# Nanobody variants against a DUF2241 domain-containing protein

The target is a DUF2241 domain-containing protein, or possibly one domain of it.

Target sequence: MAGIKELDQLLASMHPALIDGDWVFCTVSGALSEYIALNPRATFQEEEGMTLLVSKSAADQAGLNYEGVYKQITLTVHSSLDAVGLTAAVANKLADNGISANVIAAYYHDHIFVQAEKAEPALAALQEFVQG

Starting nanobody, numbered sequentially along the chain: QLQLVESGGGLVQAGGSMRLSCAASGSIIAVLMGWHRQAPGKQRELVAAIIGSNTRYDDSVKGRFTISRDNTKNTVYLQMNSLKVEDTAVYYCARSVYDDDTRYTYWGQGTQVTVSS

Predicted starting complex, target first:
Amino acid sequence: MAGIKELDQLLASMHPALIDGDWVFCTVSGALSEYIALNPRATFQEEEGMTLLVSKSAADQAGLNYEGVYKQITLTVHSSLDAVGLTAAVANKLADNGISANVIAAYYHDHIFVQAEKAEPALAALQEFVQG
Amino acid sequence: QLQLVESGGGLVQAGGSMRLSCAASGSIIAVLMGWHRQAPGKQRELVAAIIGSNTRYDDSVKGRFTISRDNTKNTVYLQMNSLKVEDTAVYYCARSVYDDDTRYTYWGQGTQVTVSS
Repeated sequence: MAGIKELDQLLASMHPALIDGDWVFCTVSGALSEYIALNPRATFQEEEGMTLLVSKSAADQAGLNYEGVYKQITLTVHSSLDAVGLTAAVANKLADNGISANVIAAYYHDHIFVQAEKAEPALAALQEFVQG
Repeated sequence: QLQLVESGGGLVQAGGSMRLSCAASGSIIAVLMGWHRQAPGKQRELVAAIIGSNTRYDDSVKGRFTISRDNTKNTVYLQMNSLKVEDTAVYYCARSVYDDDTRYTYWGQGTQVTVSS
């Protein structure tokens, strides 16, 4: 009872915000230090290369390849790296609306990257938590 | 105080070659370096850019121009081969960094390249 109500209260208190800007996922070889001037919003080391989440403008200027353009939705409630129920609820809500979500759990907030053409439907879907 | 100093421009016959240099007063490691050009009455356009192991070329210069750098000398080069009259322009060295999604570019003074027929 209390655990379910606490999750419901957390979902109702989140304020999803659609952030201006276009973002892309790229992969590069070499060290992160070589790419700092592109101001990546996120990076992740993989065996095949290093993922860079950068602005579309930066990727185009640098000649980086990517598939698809993404918008950022920030959940303005403060994140918890231990908040297991929140991420699952968000992912399920978007999936029920046919929207794939790329979630980054950062220090202060969770950030969701969705295909640009689905950004407004994604925002609307997440806002249903606040109404309910 | 960041400075970018271009050199190597001048007059060259069509079909010829020329190498431009851009000496930076600070490190060029980890920044987006590039060459842009501006022909009379036209807007400045990207010619080539380099960051990390990645390079980009305008379609009009692919196969003819090569951008390179020497990080120990803080110098960027543009090797221009098979020059055409259409390549006549002032060539500018550029050093770019991003803050959020906004690009901030420092420009050199430019060097004139004139290709005669």

All structures and outcomes here come from computational predictions assessed at the interface, not from measurements.

## The CDR loops and the target helices

Mutant 1 is I51F/Y98F/D99L/D100G. Binder Ile51 rests against target Tyr35 and Leu38, while binder Tyr98 contacts target Leu38, Ser57 and Ala58 and hydrogen-bonds to the Ala37 and Ser57 backbones. Binder Asp99 grazes target Asn39, and Asp100 forms a salt bridge with target Arg41. The mutant comes out behind the start in the prediction, so the start remains the current lead. It has no reliable pose to show which mutation is responsible.

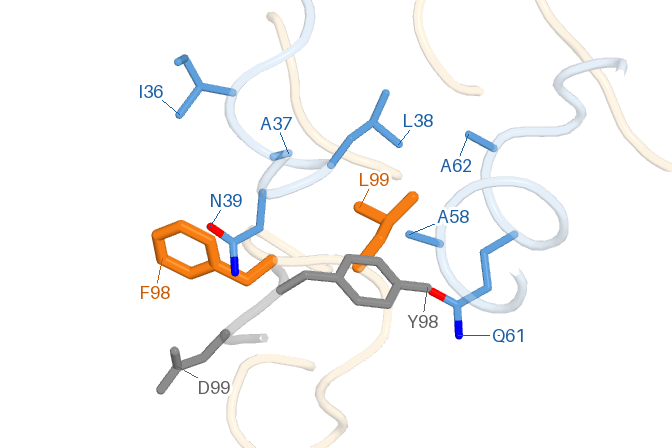
Y98F and D99L near target Ala37, Leu38, Asn39 and Gln61, with old side chains gray, new ones orange and target residues blue. Only one of the repeated predictions is pictured each time, with dashes for its possible hydrogen bonds; the text follows the consensus of the predictions, so the two can differ.

Mutant 2, S53V/V97Y/D100L/D101S, replaces a serine that hydrogen-bonds to target Ser29 and Tyr35, a valine against target Ala37, the salt-bridging aspartate and a peripheral aspartate near target Ser55. It is predicted to be very harmful. Its new contacts are uncertain, but valine lacks serine's hydroxyl, which may contribute.

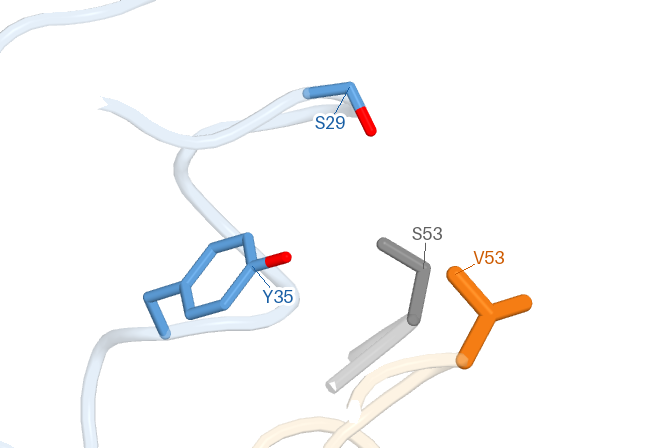
S53V overlaid on the earlier pose, beside target Ser29 and Tyr35.

Mutant 3 carries R56N/S96T/Y98L/R103F. Besides Tyr98, it alters binder Arg56, which bonds to the target Asp60 backbone and touches Gly63; binder Ser96, which skims target Ala37; and binder Arg103, which bonds to target Gln61. The prediction puts it behind the current lead, without a dependable pose. The shorter side chains at 56 and 98 may fall short of their former partners.

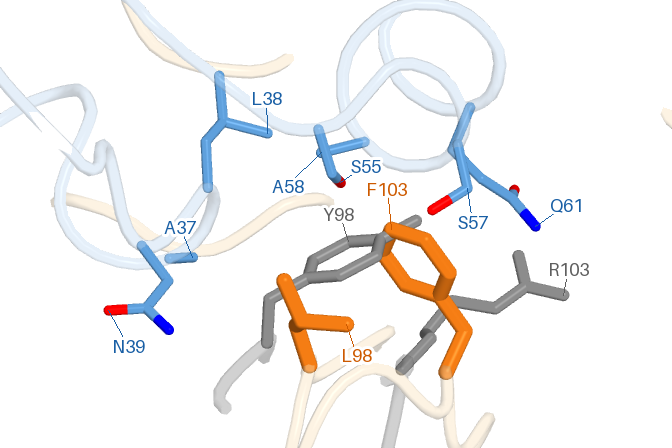
Y98L and R103F with target Leu38, Ser57, Ala58 and Gln61.

In mutant 4, V31I/L32F/I51L/S53T, the original Val31 touches target Ala37, Leu32 lies against target Gln61 and Ala62, and Ile51 and Ser53 both meet target Tyr35. The combination is predicted to be harmful, and its placement is unresolved. Each mutation roughly preserves polarity, so shape may be the difficulty.

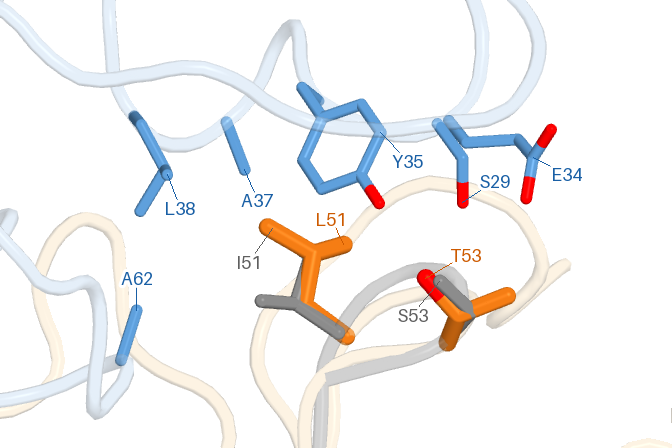
I51L and S53T superimposed on the earlier pose, with target Ser29, Tyr35 and Leu38.

Mutant 5, L32H/S53V/N54K/V97W, revisits binder Leu32, Ser53 and Val97 and also changes Asn54, which hydrogen-bonds to target Tyr35 and contacts Leu64. It falls far behind in the prediction. No trustworthy pose emerges, though losing the side-chain bonds to target Tyr35 and crowding target Ala37 are both plausible costs.

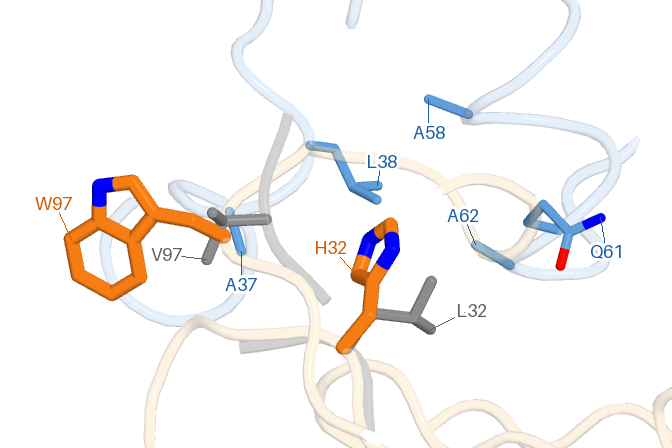
L32H and V97W laid over the earlier pose, near target Ala37, Gln61 and Ala62.

Mutant 6, L32V/S53P/R56K/D100S, alters residues facing target Gln61, Tyr35, Asp60 and Arg41, respectively. The predicted harm is large, and the binding mode is unclear. Proline removes the hydroxyl and constrains the CDR2 backbone, but its effect cannot be separated from the others.

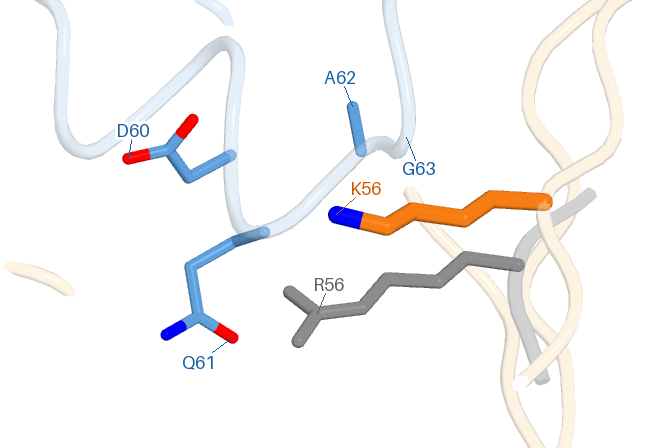
R56K beside target Asp60, Gln61, Ala62 and Gly63.

Mutant 7, I51L/R56M/D100F/R103L, changes the isoleucine against target Tyr35 and the charged partners of target Asp60, Arg41 and Gln61. It comes out behind in the prediction, with no settled placement. The hydrophobic replacements may give up polar bonds without gaining enough packing.

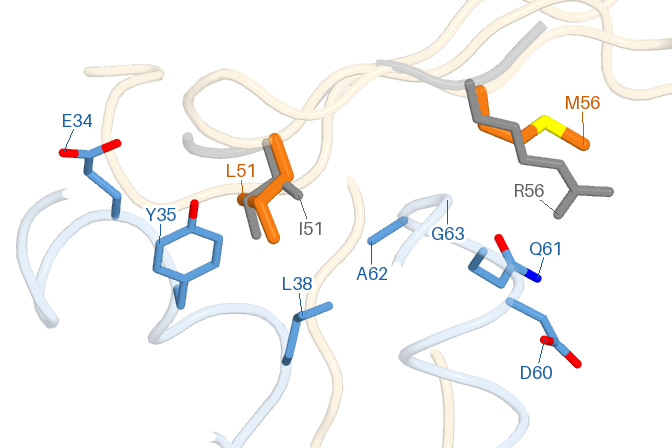
I51L and R56M with target Tyr35, Leu38, Asp60 and Gly63.

## Around target Asn39 and Gln61

Mutant 8 is Y98L alone, replacing the ring that lies against target Leu38, Ser57 and Ala58. This is predicted to be harmful. The pose is uncertain, but leucine has neither the reach nor the hydroxyl of tyrosine, and either could matter.

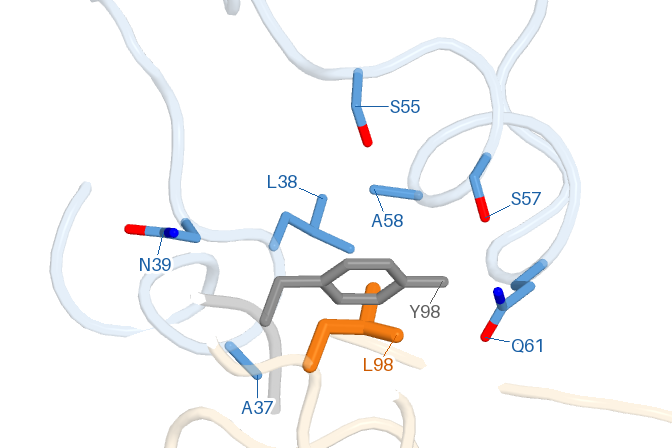
Y98L among target Ala37, Leu38, Ser57 and Ala58.

Mutant 9 isolates D99L, at a residue that only brushes target Asn39. It trails the current lead in the prediction and yields no reliable pose. So marginal a contact does not explain the result.

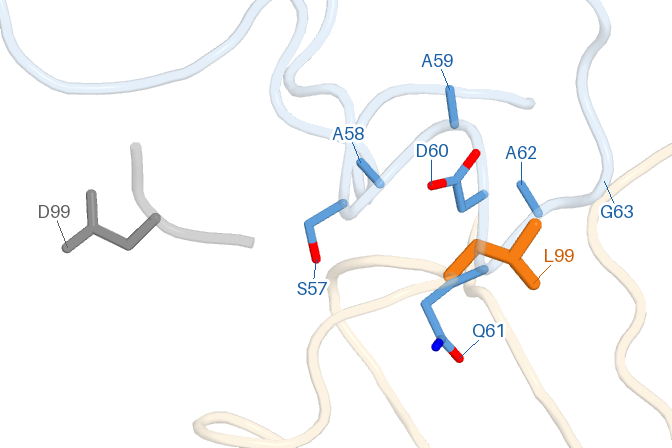
D99L overlaid on the earlier pose, with target Ser57 through Gly63.

Mutant 10, L32F, enlarges the side chain against target Gln61 and Ala62. The mutation is predicted to be harmful. New contacts cannot be assigned, although a rigid ring may fit this helix end less well than leucine.

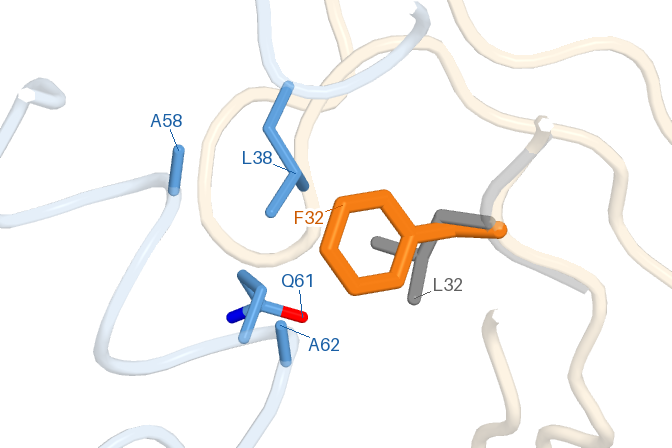
L32F placed on the earlier pose, near target Leu38, Ala58, Gln61 and Ala62.

Mutant 11, D100Q/R103T, replaces the partners of target Arg41 and Gln61 with neutral residues. It comes out behind in the prediction, leaving the start as the current lead. Weakened polar contacts are a possible cause, but the pose is too uncertain to tell.

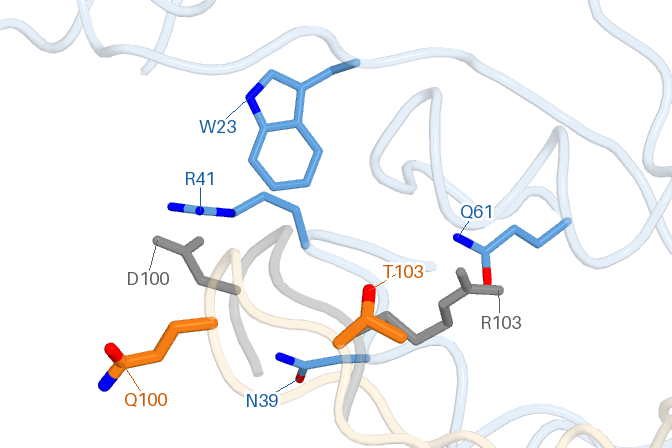
D100Q and R103T with target Trp23, Asn39, Arg41 and Gln61.

Mutant 12 is A30G/R103F. Binder Ala30 touches target Glu34 and shares a backbone hydrogen bond with Ala37, while binder Arg103 lies along and bonds to target Gln61. This mutant comes out far ahead in the prediction and becomes the current lead, carrying both mutations forward.

Binder Gly30 keeps the backbone bond, and Phe103 settles against target Ala58 and Gln61. Binder Gly52 gains a backbone bond with target Glu34, and Arg56 reaches the target Gln61 backbone and Ala62. The Asp100 salt bridge disappears, as does Tyr98's packing against target Ser57. Glycine may let the loops sit closer, and phenylalanine may cover the small, nonpolar target Ala58 better than arginine does. Neither can take sole credit, and R103F also appears in mutant 3, which falls behind.

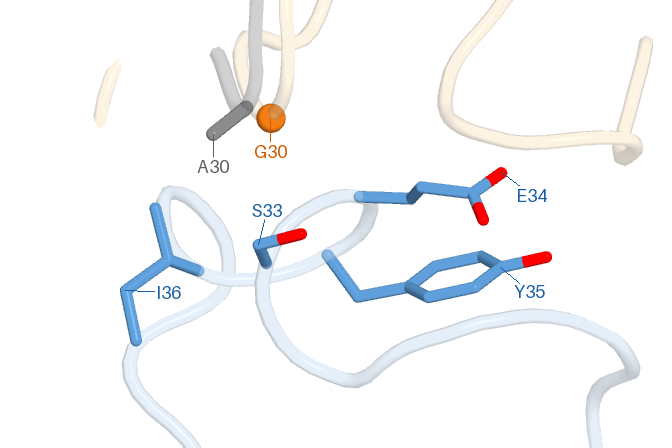
A30G beside target Ser33, Glu34, Tyr35 and Ile36.

Mutant 13 adds D99V, replacing the aspartate at the edge of target Asn39. It is predicted to be harmless, about level with the current lead, and is not kept. Binder Val99 makes no consistent target contact, which probably explains why little changes.

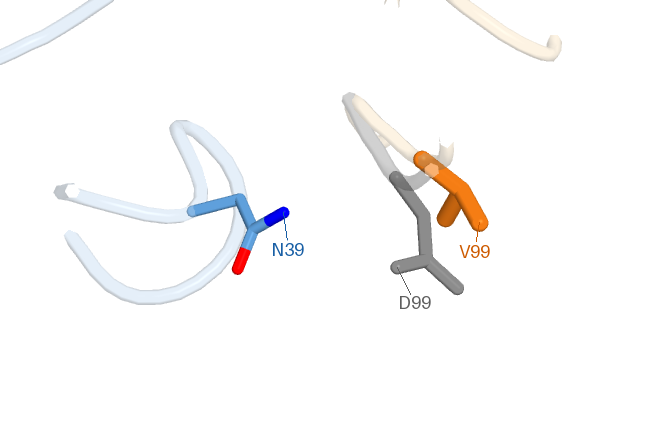
D99V near target Asn39.

## CDR2 at target Glu34 and Tyr35

Mutant 14, G52H, adds a side chain where the binder has only a backbone hydrogen bond with target Glu34. The mutation is predicted to be helpful and joins the current lead. Binder His52 hydrogen-bonds to target Glu34 and rests against both it and Tyr35. Binder Ser53 loses its bonds to target Ser29 and Tyr35, while Asn54 bonds to target Tyr35 and Arg56 adds contacts with target Asp60 and Gln61. Histidine's polar ring seems to suit neighboring acidic and aromatic residues well enough to offset the lost serine bonds.

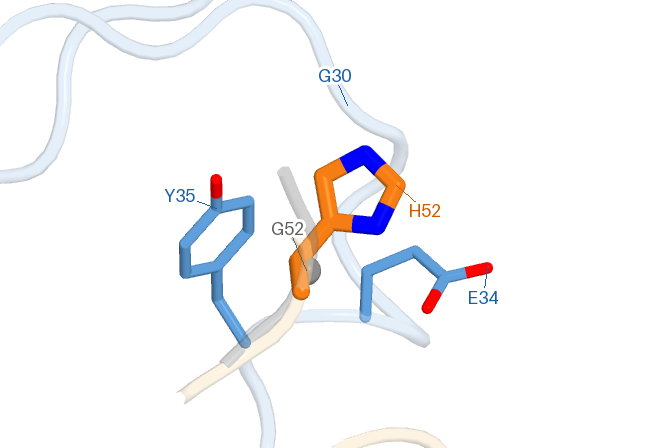
G52H with target Gly30, Glu34 and Tyr35.

## CDR3 between target Ala37 and Ala58

Mutant 15 is Y98G. In the current lead, binder Tyr98 contacts target Leu38, Ser55 and Ala58, hydrogen-bonds to target Ser55 and Ser57, and pairs with the target Ala37 backbone. The prediction places the mutant far behind. Gly98 retains only the backbone bond, and binder Arg56 loses its bond to target Gln61. Together with Y98L, this suggests that the loop in this arrangement needs a large side chain to span the two helices.

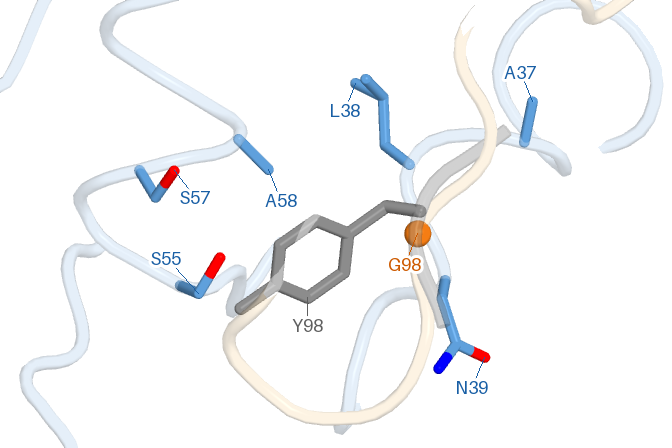
Y98G among target Ala37, Leu38, Ser55, Ser57 and Ala58.

Mutant 16 is V31A/T55I/D99V/F103R. Binder Val31 makes only glancing contact with target Ala37, as do Thr55 with target Ala62 and Gly63, and Asp99 with target Asn39. Binder Phe103 lies against target Leu38, Ala58 and Gln61. The mutant comes out ahead in the prediction, and all four mutations pass into the current lead.

The CDR3 contacts shift. Binder Val99 takes over the backbone bond to target Ala37 from Tyr98, nestles among target Ala37, Leu38, Ala58 and Gln61, and bonds through its backbone to Gln61. Binder Tyr98 moves to target Asn39, and Asp100 bonds to target Ser55. Binder Val97 leaves target Ala37, Arg56 loses a bond to target Gln61, Arg103 has no stable contact, and Ala31 and Ile55 remain peripheral. Val99 appears to occupy the patch that Phe103 vacates, which could explain why D99V alone changes little, although no mutant isolates that pairing.

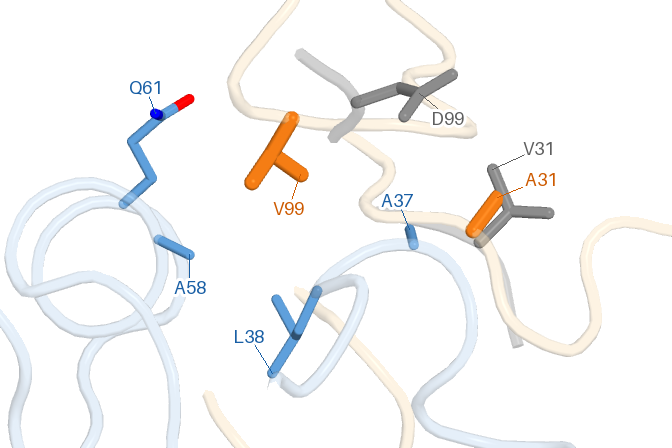
D99V and V31A with target Ala37, Leu38, Ala58 and Gln61, the old binder overlaid on the new pose.

## Across the three loops

Mutant 17 is L32R/H52G/S53R/Y98L. Binder Leu32 touches target Gln61 and Ala62, His52 engages target Glu34, Tyr35 and the Ser29 backbone, Ser53 skims target Tyr35, and Tyr98 bonds to target Asn39. The set is predicted to be very harmful and is not kept. Binder Arg32 bonds to the target Gln61 backbone, Gly52 pairs with the target Glu34 backbone, and Arg53 forms a salt bridge with that glutamate. Leu98 touches target Asn39 without a hydrogen bond. The new polar contacts apparently cannot replace the lost rings and leucine packing, though the cost cannot be assigned to one mutation.

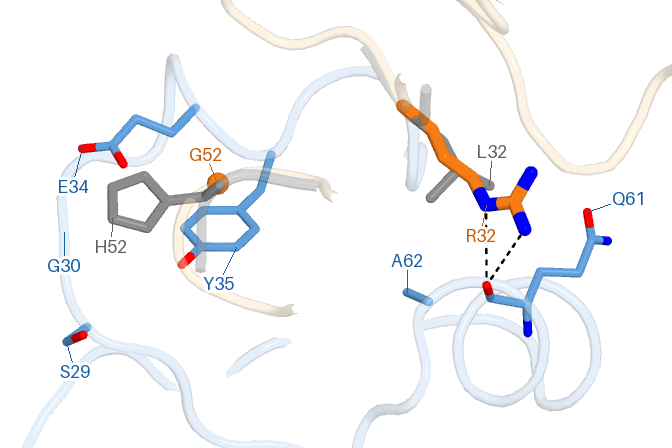
H52G and L32R with target Ser29, Glu34, Tyr35, Gln61 and Ala62.

## The whole interface

The best design is mutant 16, which carries A30G/V31A/G52H/T55I/D99V relative to the start. It comes out far ahead of the start in the prediction, with a confidently modelled interface.

Final sequence: QLQLVESGGGLVQAGGSMRLSCAASGSIIGALMGWHRQAPGKQRELVAAIIHSNIRYDDSVKGRFTISRDNTKNTVYLQMNSLKVEDTAVYYCARSVYVDDTRYTYWGQGTQVTVSS

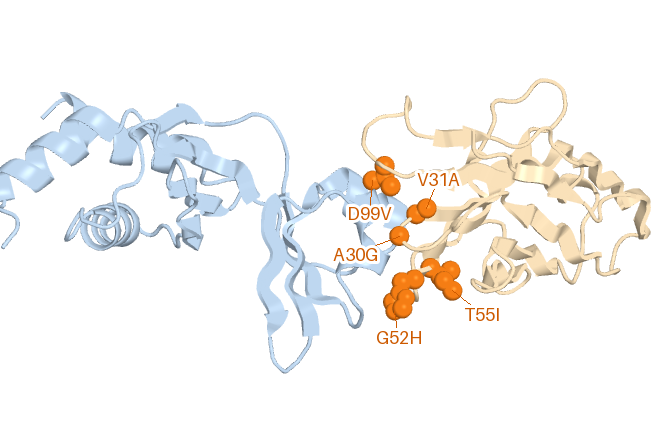
The final complex, with the target pale blue, the binder pale orange and side chains that differ from the start as orange spheres.

The predictions favor a binder that pairs its backbone with target Ala37 and places a hydrophobic side chain among target Leu38, Ala58 and Gln61. Val99 fills that patch in the best design, and Phe103 does so in another arrangement. Around it, the favored binder has glycine at 30, a polar ring at 52 against target Glu34 and Tyr35, aliphatic Leu32 and Ile51, and tyrosine at 98. Binder Asn54, Arg56 and Asp100 supply hydrogen bonds, although none is tested alone.

The predictions disfavor shrinking binder Tyr98, putting phenylalanine at 32, and using leucine at 99 in the starting background. Combinations with valine, proline or arginine at 53 also fall far behind. A salt bridge alone is a poor guide: close packing and backbone pairing appear to matter more for predicted binding to this target.